# Tuning a helical minibinder against emfourin

The starting design is an 80-residue minibinder aimed at emfourin, a protealysin inhibitor from Arthrobacter. Structures and binding effects here are all computed, not measured.

Target: MKLTVRIGGGFAGVVSVIAVDSTILPVAQAQALAAEVDRAQLRSIEPPAAAQRRPDAQLYEVLLQDGEKRFKLHFTDESIPADVEKLVHWMRQCPDRQESLEA

Starting binder: MSERERKRRNKRILFGLYERFKRKKIALKRAIREGDREAIEEYREFLRSMGKTFKNLFETLSDEELREYAMRLYEEVERL

Computed backbone of the complex, before any changes:
Amino acid sequence: MKLTVRIGGGFAGVVSVIAVDSTILPVAQAQALAAEVDRAQLRSIEPPAAAQRRPDAQLYEVLLQDGEKRFKLHFTDESIPADVEKLVHWMRQCPDRQESLEA
Amino acid sequence: MSERERKRRNKRILFGLYERFKRKKIALKRAIREGDREAIEEYREFLRSMGKTFKNLFETLSDEELREYAMRLYEEVERL
């Protein structure tokens, strides 16, 4: 499975991208990713209705690729569930993460 | 792309953000001197967005030099 989070928005025009891909990880880290994804309940979160946002809001796009299934969710810094925020924190601490910037 | 090339690209992006930050900071100071309330609010909103970006870059990037640079910029926004 591969988890990708894109974080950006506002006036800066720069998007941070973090990805963790279990197909290139040792088994222990691949199991950790699966456990973190389950804890965040990504597969069962209902897509949020369109929400008002402040012009300076941080935007999150969370993409889970699980075999042939794709789950894509959008949040703001005001709407992101705590368990999803913990998942993003875990990804930022993952030494095997792929990181990049888009401008 | 090699790690060195990625670092150079990321550094260029971060430097470009710094240049935009500097220009907007100057504009904010001028708007304050002139009492232009609409411009003050607009520029402060822009600078808050930049601060969130600098913090996000600090939390995302693994390169220590770039992390330190992003944190310094975040701290500058916080002092405004």

Binder helix 1 runs from the target's Leu101 past Val14 to a loop carrying Phe11 and Ala12. Helix 2 returns from that loop, passing the target's Asp56, Ser16 and Arg92, and the turn after it meets the target's Glu99.

## The start of helix 1 and the middle of helix 2

The first variant is Arg6Lys. Predicted verdict: an improved binder. Arg6, on helix 1, only grazes the target's Glu99, whereas lysine lies against it, forms a salt bridge and hydrogen bonds to its backbone. The charge is unchanged, so better placement probably explains the gain, which comes despite binder Ser62 losing its backbone hydrogen bond to Glu99. This becomes the current lead.

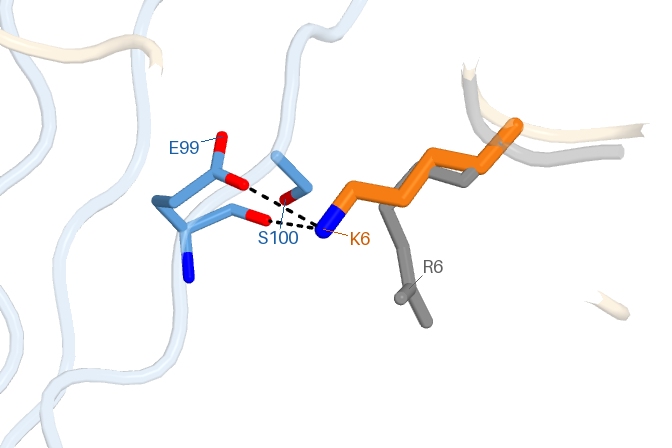
Arg6Lys beside target Glu99 and Ser100, with the old side chain gray, the new one orange and the target blue. The close-ups each come from a single predicted structure, whose polar contacts are dashed; the text follows the consensus of the predictions, so the two can differ.

Applied to the current lead, Asn56Lys is predicted to be very detrimental to binding. Binder Asn56, on helix 2, rests against the target's Ile7 and hydrogen bonds to Ser16 and Arg92. With lysine, the complex can't be modelled reliably. A long, positive side chain likely fits poorly beside that arginine.

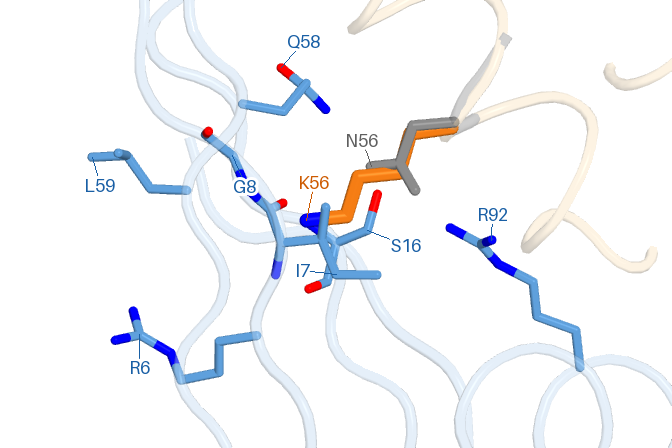
Asn56Lys laid onto the earlier pose, near target Ile7, Ser16, Gln58 and Arg92.

I'd call Thr53Arg a big loser for predicted binding. One helical turn earlier, Thr53 touches the target's Ala12. Arginine reaches Gly8 instead and hydrogen bonds to its backbone. Binder Ser62 regains its backbone bond, but Lys6 loses its salt bridge. My guess is that the extra bulk disturbs how the helix sits.

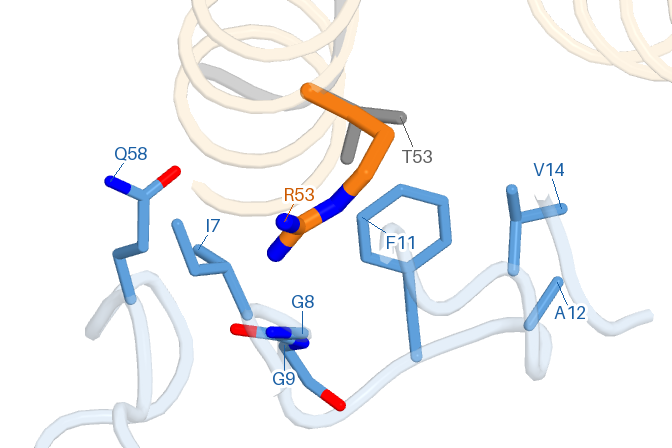
Thr53Arg with target Gly8, Ala12 and neighboring residues.

## The Phe11 loop and the region around Glu99 and Arg92

Combining Lys6Leu, Arg20Val and Ser49Ile sharply weakens predicted affinity. No dependable pose emerges. In the current lead, Lys6 pairs with target Glu99, Arg20 hydrogen bonds to the backbone of target Phe11 and Ala12, and Ser49 to that of Phe11. Hydrocarbon side chains can't make those bonds, though no single change can be blamed.

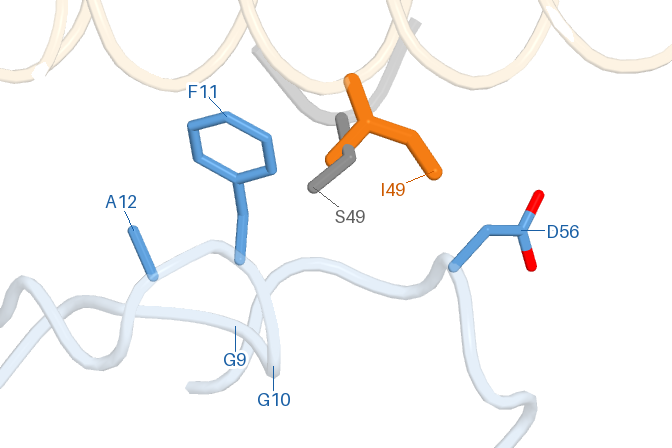
Ser49Ile beside target Phe11, Ala12 and Asp56.

For Ser62Tyr, the computed verdict is an impaired binder. Ser62, in the turn after helix 2, hydrogen bonds to the target's Glu99. Tyrosine leans on Arg97 and Glu99 and bonds to the backbone of Pro95 and Arg97 instead. The short link to Glu99 seems worth more than the ring's extra reach.

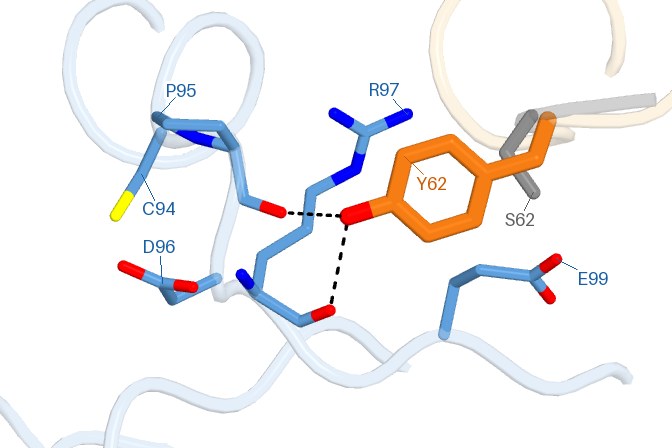
Ser62Tyr near target Pro95, Arg97 and Glu99.

Glu59Ala is expected to be detrimental to binding. Alanine, late in helix 2, still touches the target's Arg92 but can't keep glutamate's salt bridge. Binder Ser49, Thr53 and Asn56 gain hydrogen bonds to target Gln58, while Lys6 lets go of Glu99. The lost charge pairs apparently outweigh the new bonds.

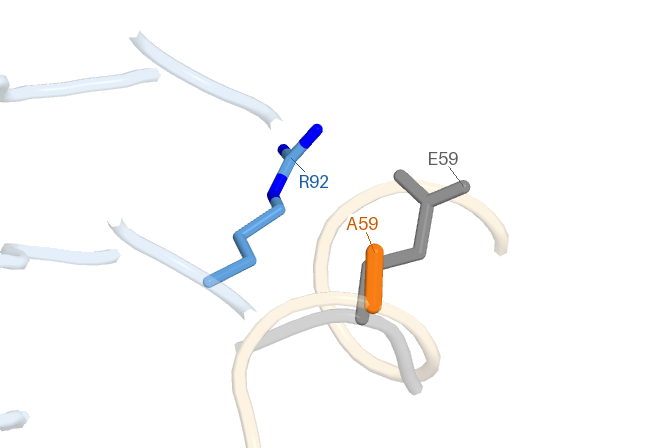
Glu59Ala beside target Arg92.

## Along helix 2 and across to the Leu101 strand

I'd call Lys52Arg with Glu59Pro a heavy predicted loss. The binder has no trustworthy placement. Lys52 had a salt bridge to target Asp77 and a hydrogen bond to the backbone of target Asp56. Arginine keeps the charge, while proline at 59 removes the partner for Arg92 and tends to disrupt helices. I suspect the proline, but it isn't tested alone.

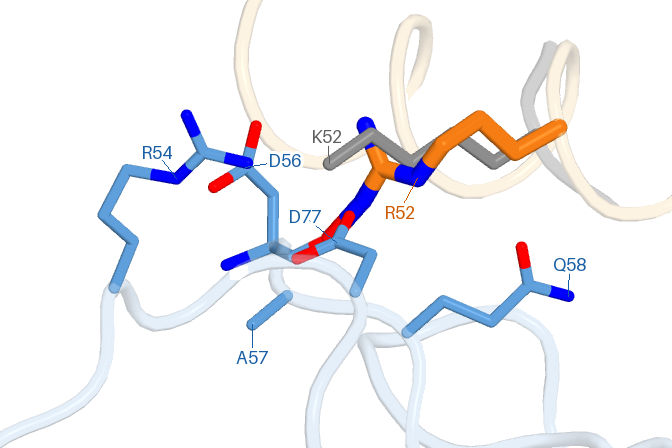
Lys52Arg near target Asp56, Gln58 and Asp77.

Together, Phe46Ile, Thr60His and Leu61Arg greatly reduce modelled affinity. Ile46 still touches the target's Phe11. His60 abandons threonine's contacts with target Ser16 and Ile18 for Arg92 and Gln93. Arg61 stays against Leu101 and adds hydrogen bonds to Ser16 and the Ser100 backbone. The binder shifts and Lys6 loses Glu99, suggesting that the larger side chains don't fit the original seating.

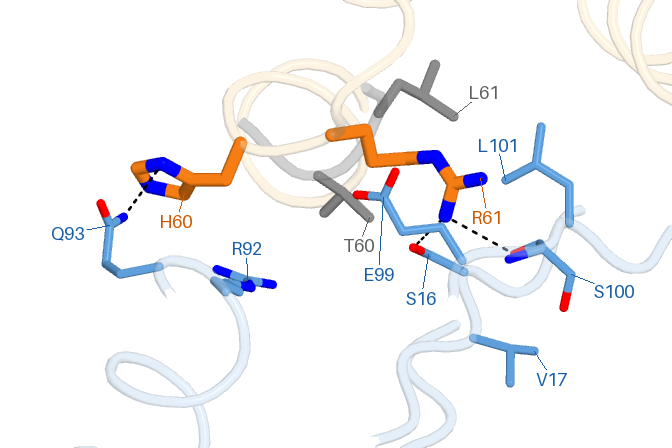
Thr60His and Leu61Arg, with the old binder laid onto the new pose, near target Ser16, Arg92, Gln93 and Leu101.

Next is Arg9Val with Arg48Tyr. Predicted verdict: a badly impaired binder. Arg9 on helix 1 hydrogen bonded to the target's Leu101 backbone, and Arg48 on helix 2 formed a salt bridge with target Asp56, despite sitting near Arg54. Neither replacement keeps a steady contact. Binder Glu45 and Met50 also lose touch with target Pro55 and Ala12, respectively.

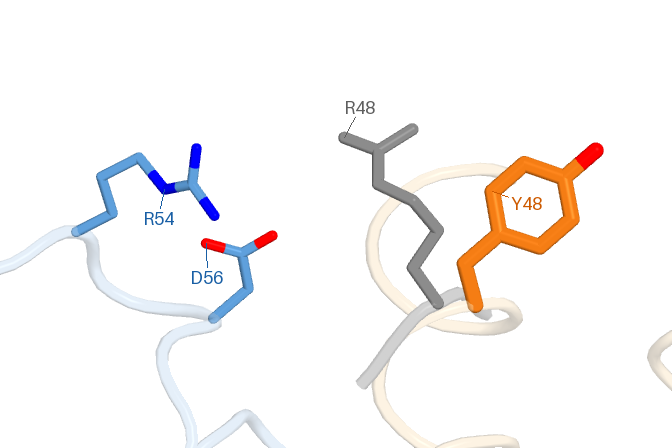
Arg48Tyr near target Arg54 and Asp56.

The combination of Glu45Met, Arg48Lys and Asn56His is predicted to be highly detrimental. Met45 extends its contact from target Pro55 to Phe11 and Asp56, and Lys48 preserves the salt bridge. His56 keeps Ile7 and Arg92 and touches Gln58, but loses the hydrogen bond to Ser16. Binder Met50 also leaves Ala12. Crowding at 56 is plausible, though not isolated.

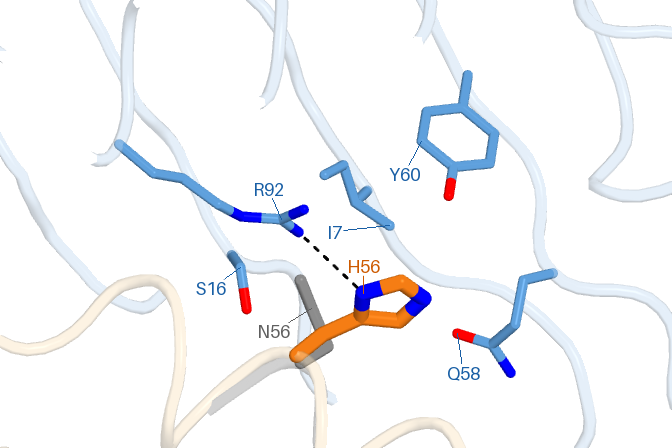
Asn56His among target Ile7, Ser16, Gln58 and Arg92.

I'd rate Arg9Pro, Lys52Thr and Asn56Glu together a major loss in computed binding. No credible pose results. Proline may distort helix 1 and can't donate a bond to target Leu101, threonine can't form a salt bridge with Asp77, and glutamate alters the polar fit at Ser16. Any of these could contribute.

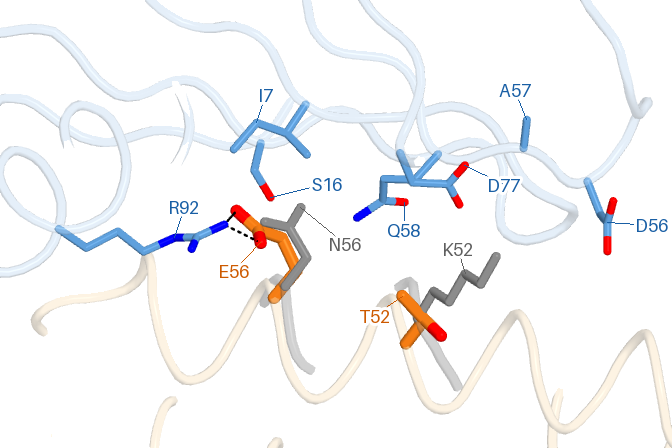
Asn56Glu and Lys52Thr near target Ser16, Asp56, Asp77 and Arg92.

## Interface edges and the hydrophobic center

Pairing Asn10Asp with Glu45Ser improves predicted affinity. Asp10, on helix 1, keeps asparagine's contact with target Leu101, although it brings a negative charge near Glu99. Ser45 gives up firm contact with Pro55 and only brushes the area. Removing an acid near target Asp56 may help, but the contacts don't clearly explain the gain. Both changes enter the current lead.

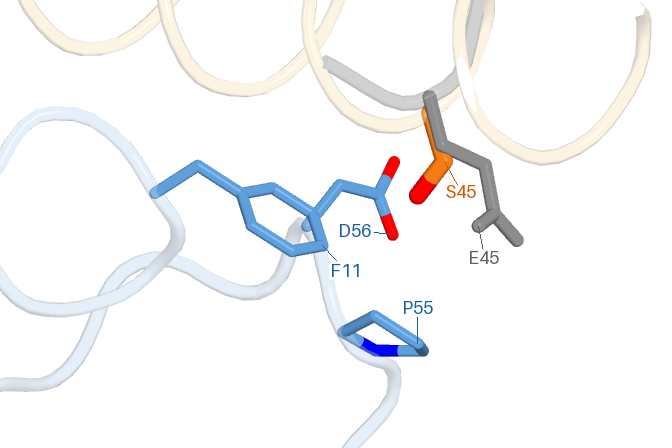
Glu45Ser near target Phe11, Pro55 and Asp56.

For Lys52Tyr, Thr53His and Thr60Gln together, the modelled verdict is a much poorer binder. The pose becomes uncertain. Tyrosine can't replace Lys52's salt bridges, now to both target Asp56 and Asp77. The other changes enlarge threonines that sat against Ala12 and against Ser16 and Ile18, so crowding may add to the damage.

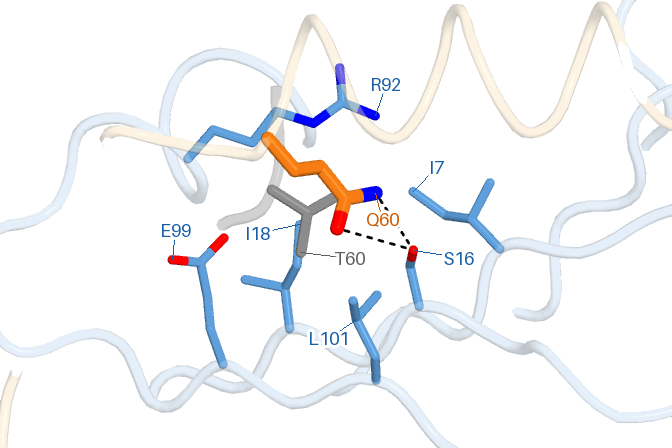
Thr60Gln near target Ser16, Ile18 and Arg92.

Leu17Met with Leu61Phe is expected to harm binding severely. Met17 still touches target Ala12 and Val14, Phe61 still touches Leu101, and binder Thr53 and Thr60 even gain contacts. However, Arg9 loses its bond to the Leu101 backbone, and Lys6 no longer rests against Glu99. Side-chain shape may matter here by positioning helix 1.

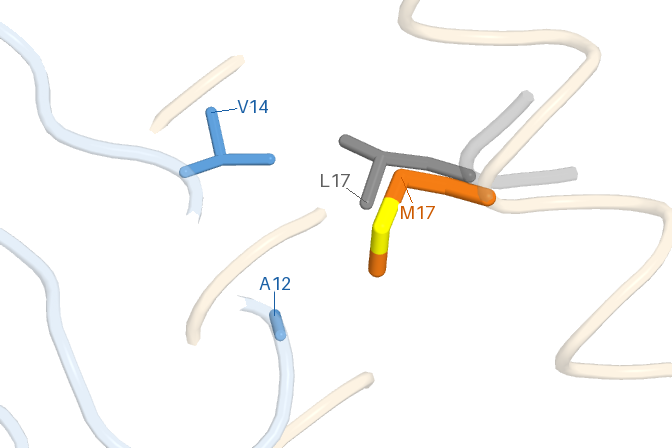
Leu17Met beside target Ala12 and Val14.

## Helix 3 and the length of helix 1

I'd call Glu68Arg neutral for predicted binding. Neither side chain at this helix 3 position steadily touches the target, which probably explains why reversing the charge matters so little. The current lead keeps Glu68.

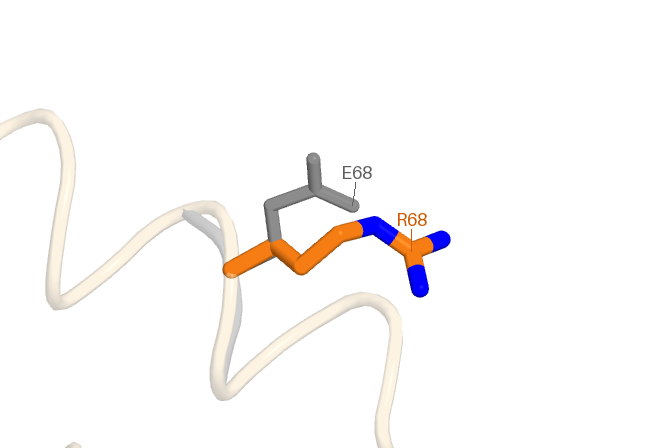
Glu68Arg, with no target residue close enough to draw.

Taken together, Arg9His, Ile32Val and Asp36Ser raise computed affinity. His9 preserves the hydrogen bond to the target's Leu101 backbone, while positions 32 and 36 stay off the interface. Binder Ile13 gains contact with Glu102, and Lys24 and Ser45 with Phe11. Arg20 loses its Phe11 bond and close packing with Ala12. Helix 1 may be settling differently, but credit belongs to the set, which joins the current lead.

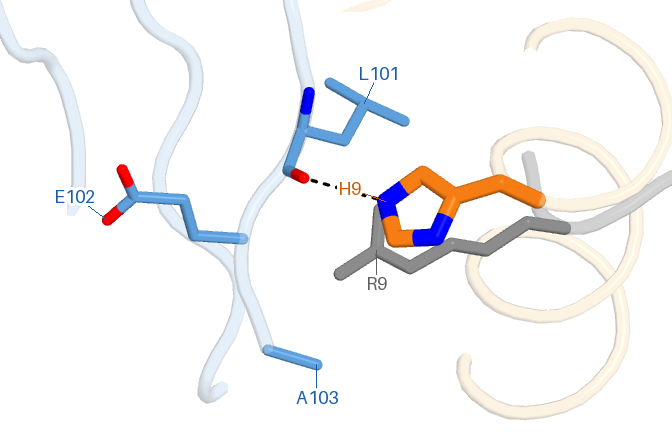
Arg9His beside target Leu101, Glu102 and Ala103.

For Glu64Pro, the predicted verdict is an equivalent binder. This position has no steady target contact either way, and it lies at the start of helix 3, where proline is usually tolerated. The change isn't carried forward.

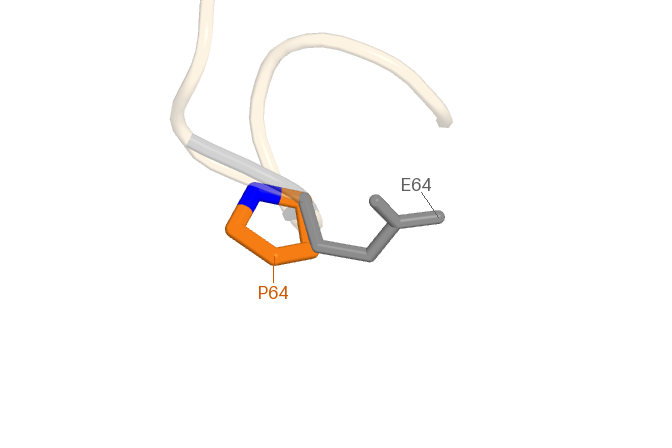
Glu64Pro, with no target residue near enough to show.

## What emfourin wants from a binder

The best design carries Arg6Lys, Arg9His, Asn10Asp, Ile32Val, Asp36Ser and Glu45Ser. It is predicted to bind far better than the start, with a confidently modelled interface.

Final binder: MSEREKKRHDKRILFGLYERFKRKKIALKRAVREGSREAIEEYRSFLRSMGKTFKNLFETLSDEELREYAMRLYEEVERL

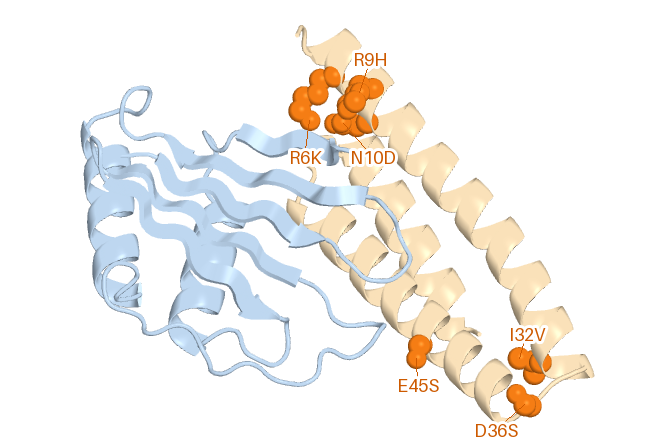
The final complex, with the target pale blue, the binder pale orange and changed side chains as orange spheres.

The predictions favor a hydrophobic center, with binder Ile13, Leu17, Leu57 and Leu61 covering the target's Ala12, Val14 and Leu101, and Phe46 against Phe11. Around it they favor matched charges: binder Lys6 for target Glu99, Glu59 for Arg92, and positive side chains at 48 and 52 for the Asp56 and Asp77 patch. Hydrogen-bond donors at binder positions 9, 20 and 49 hold exposed target backbone.

Compact polar residues look best at binder positions 53, 56 and 62, where larger ones do worse even as single changes. Thr60 may follow the same rule, though that evidence comes from combinations. I'd avoid added bulk along this face, prolines within the contacting helices, and trading away salt bridges, since additional contacts alone often fail to improve predicted binding.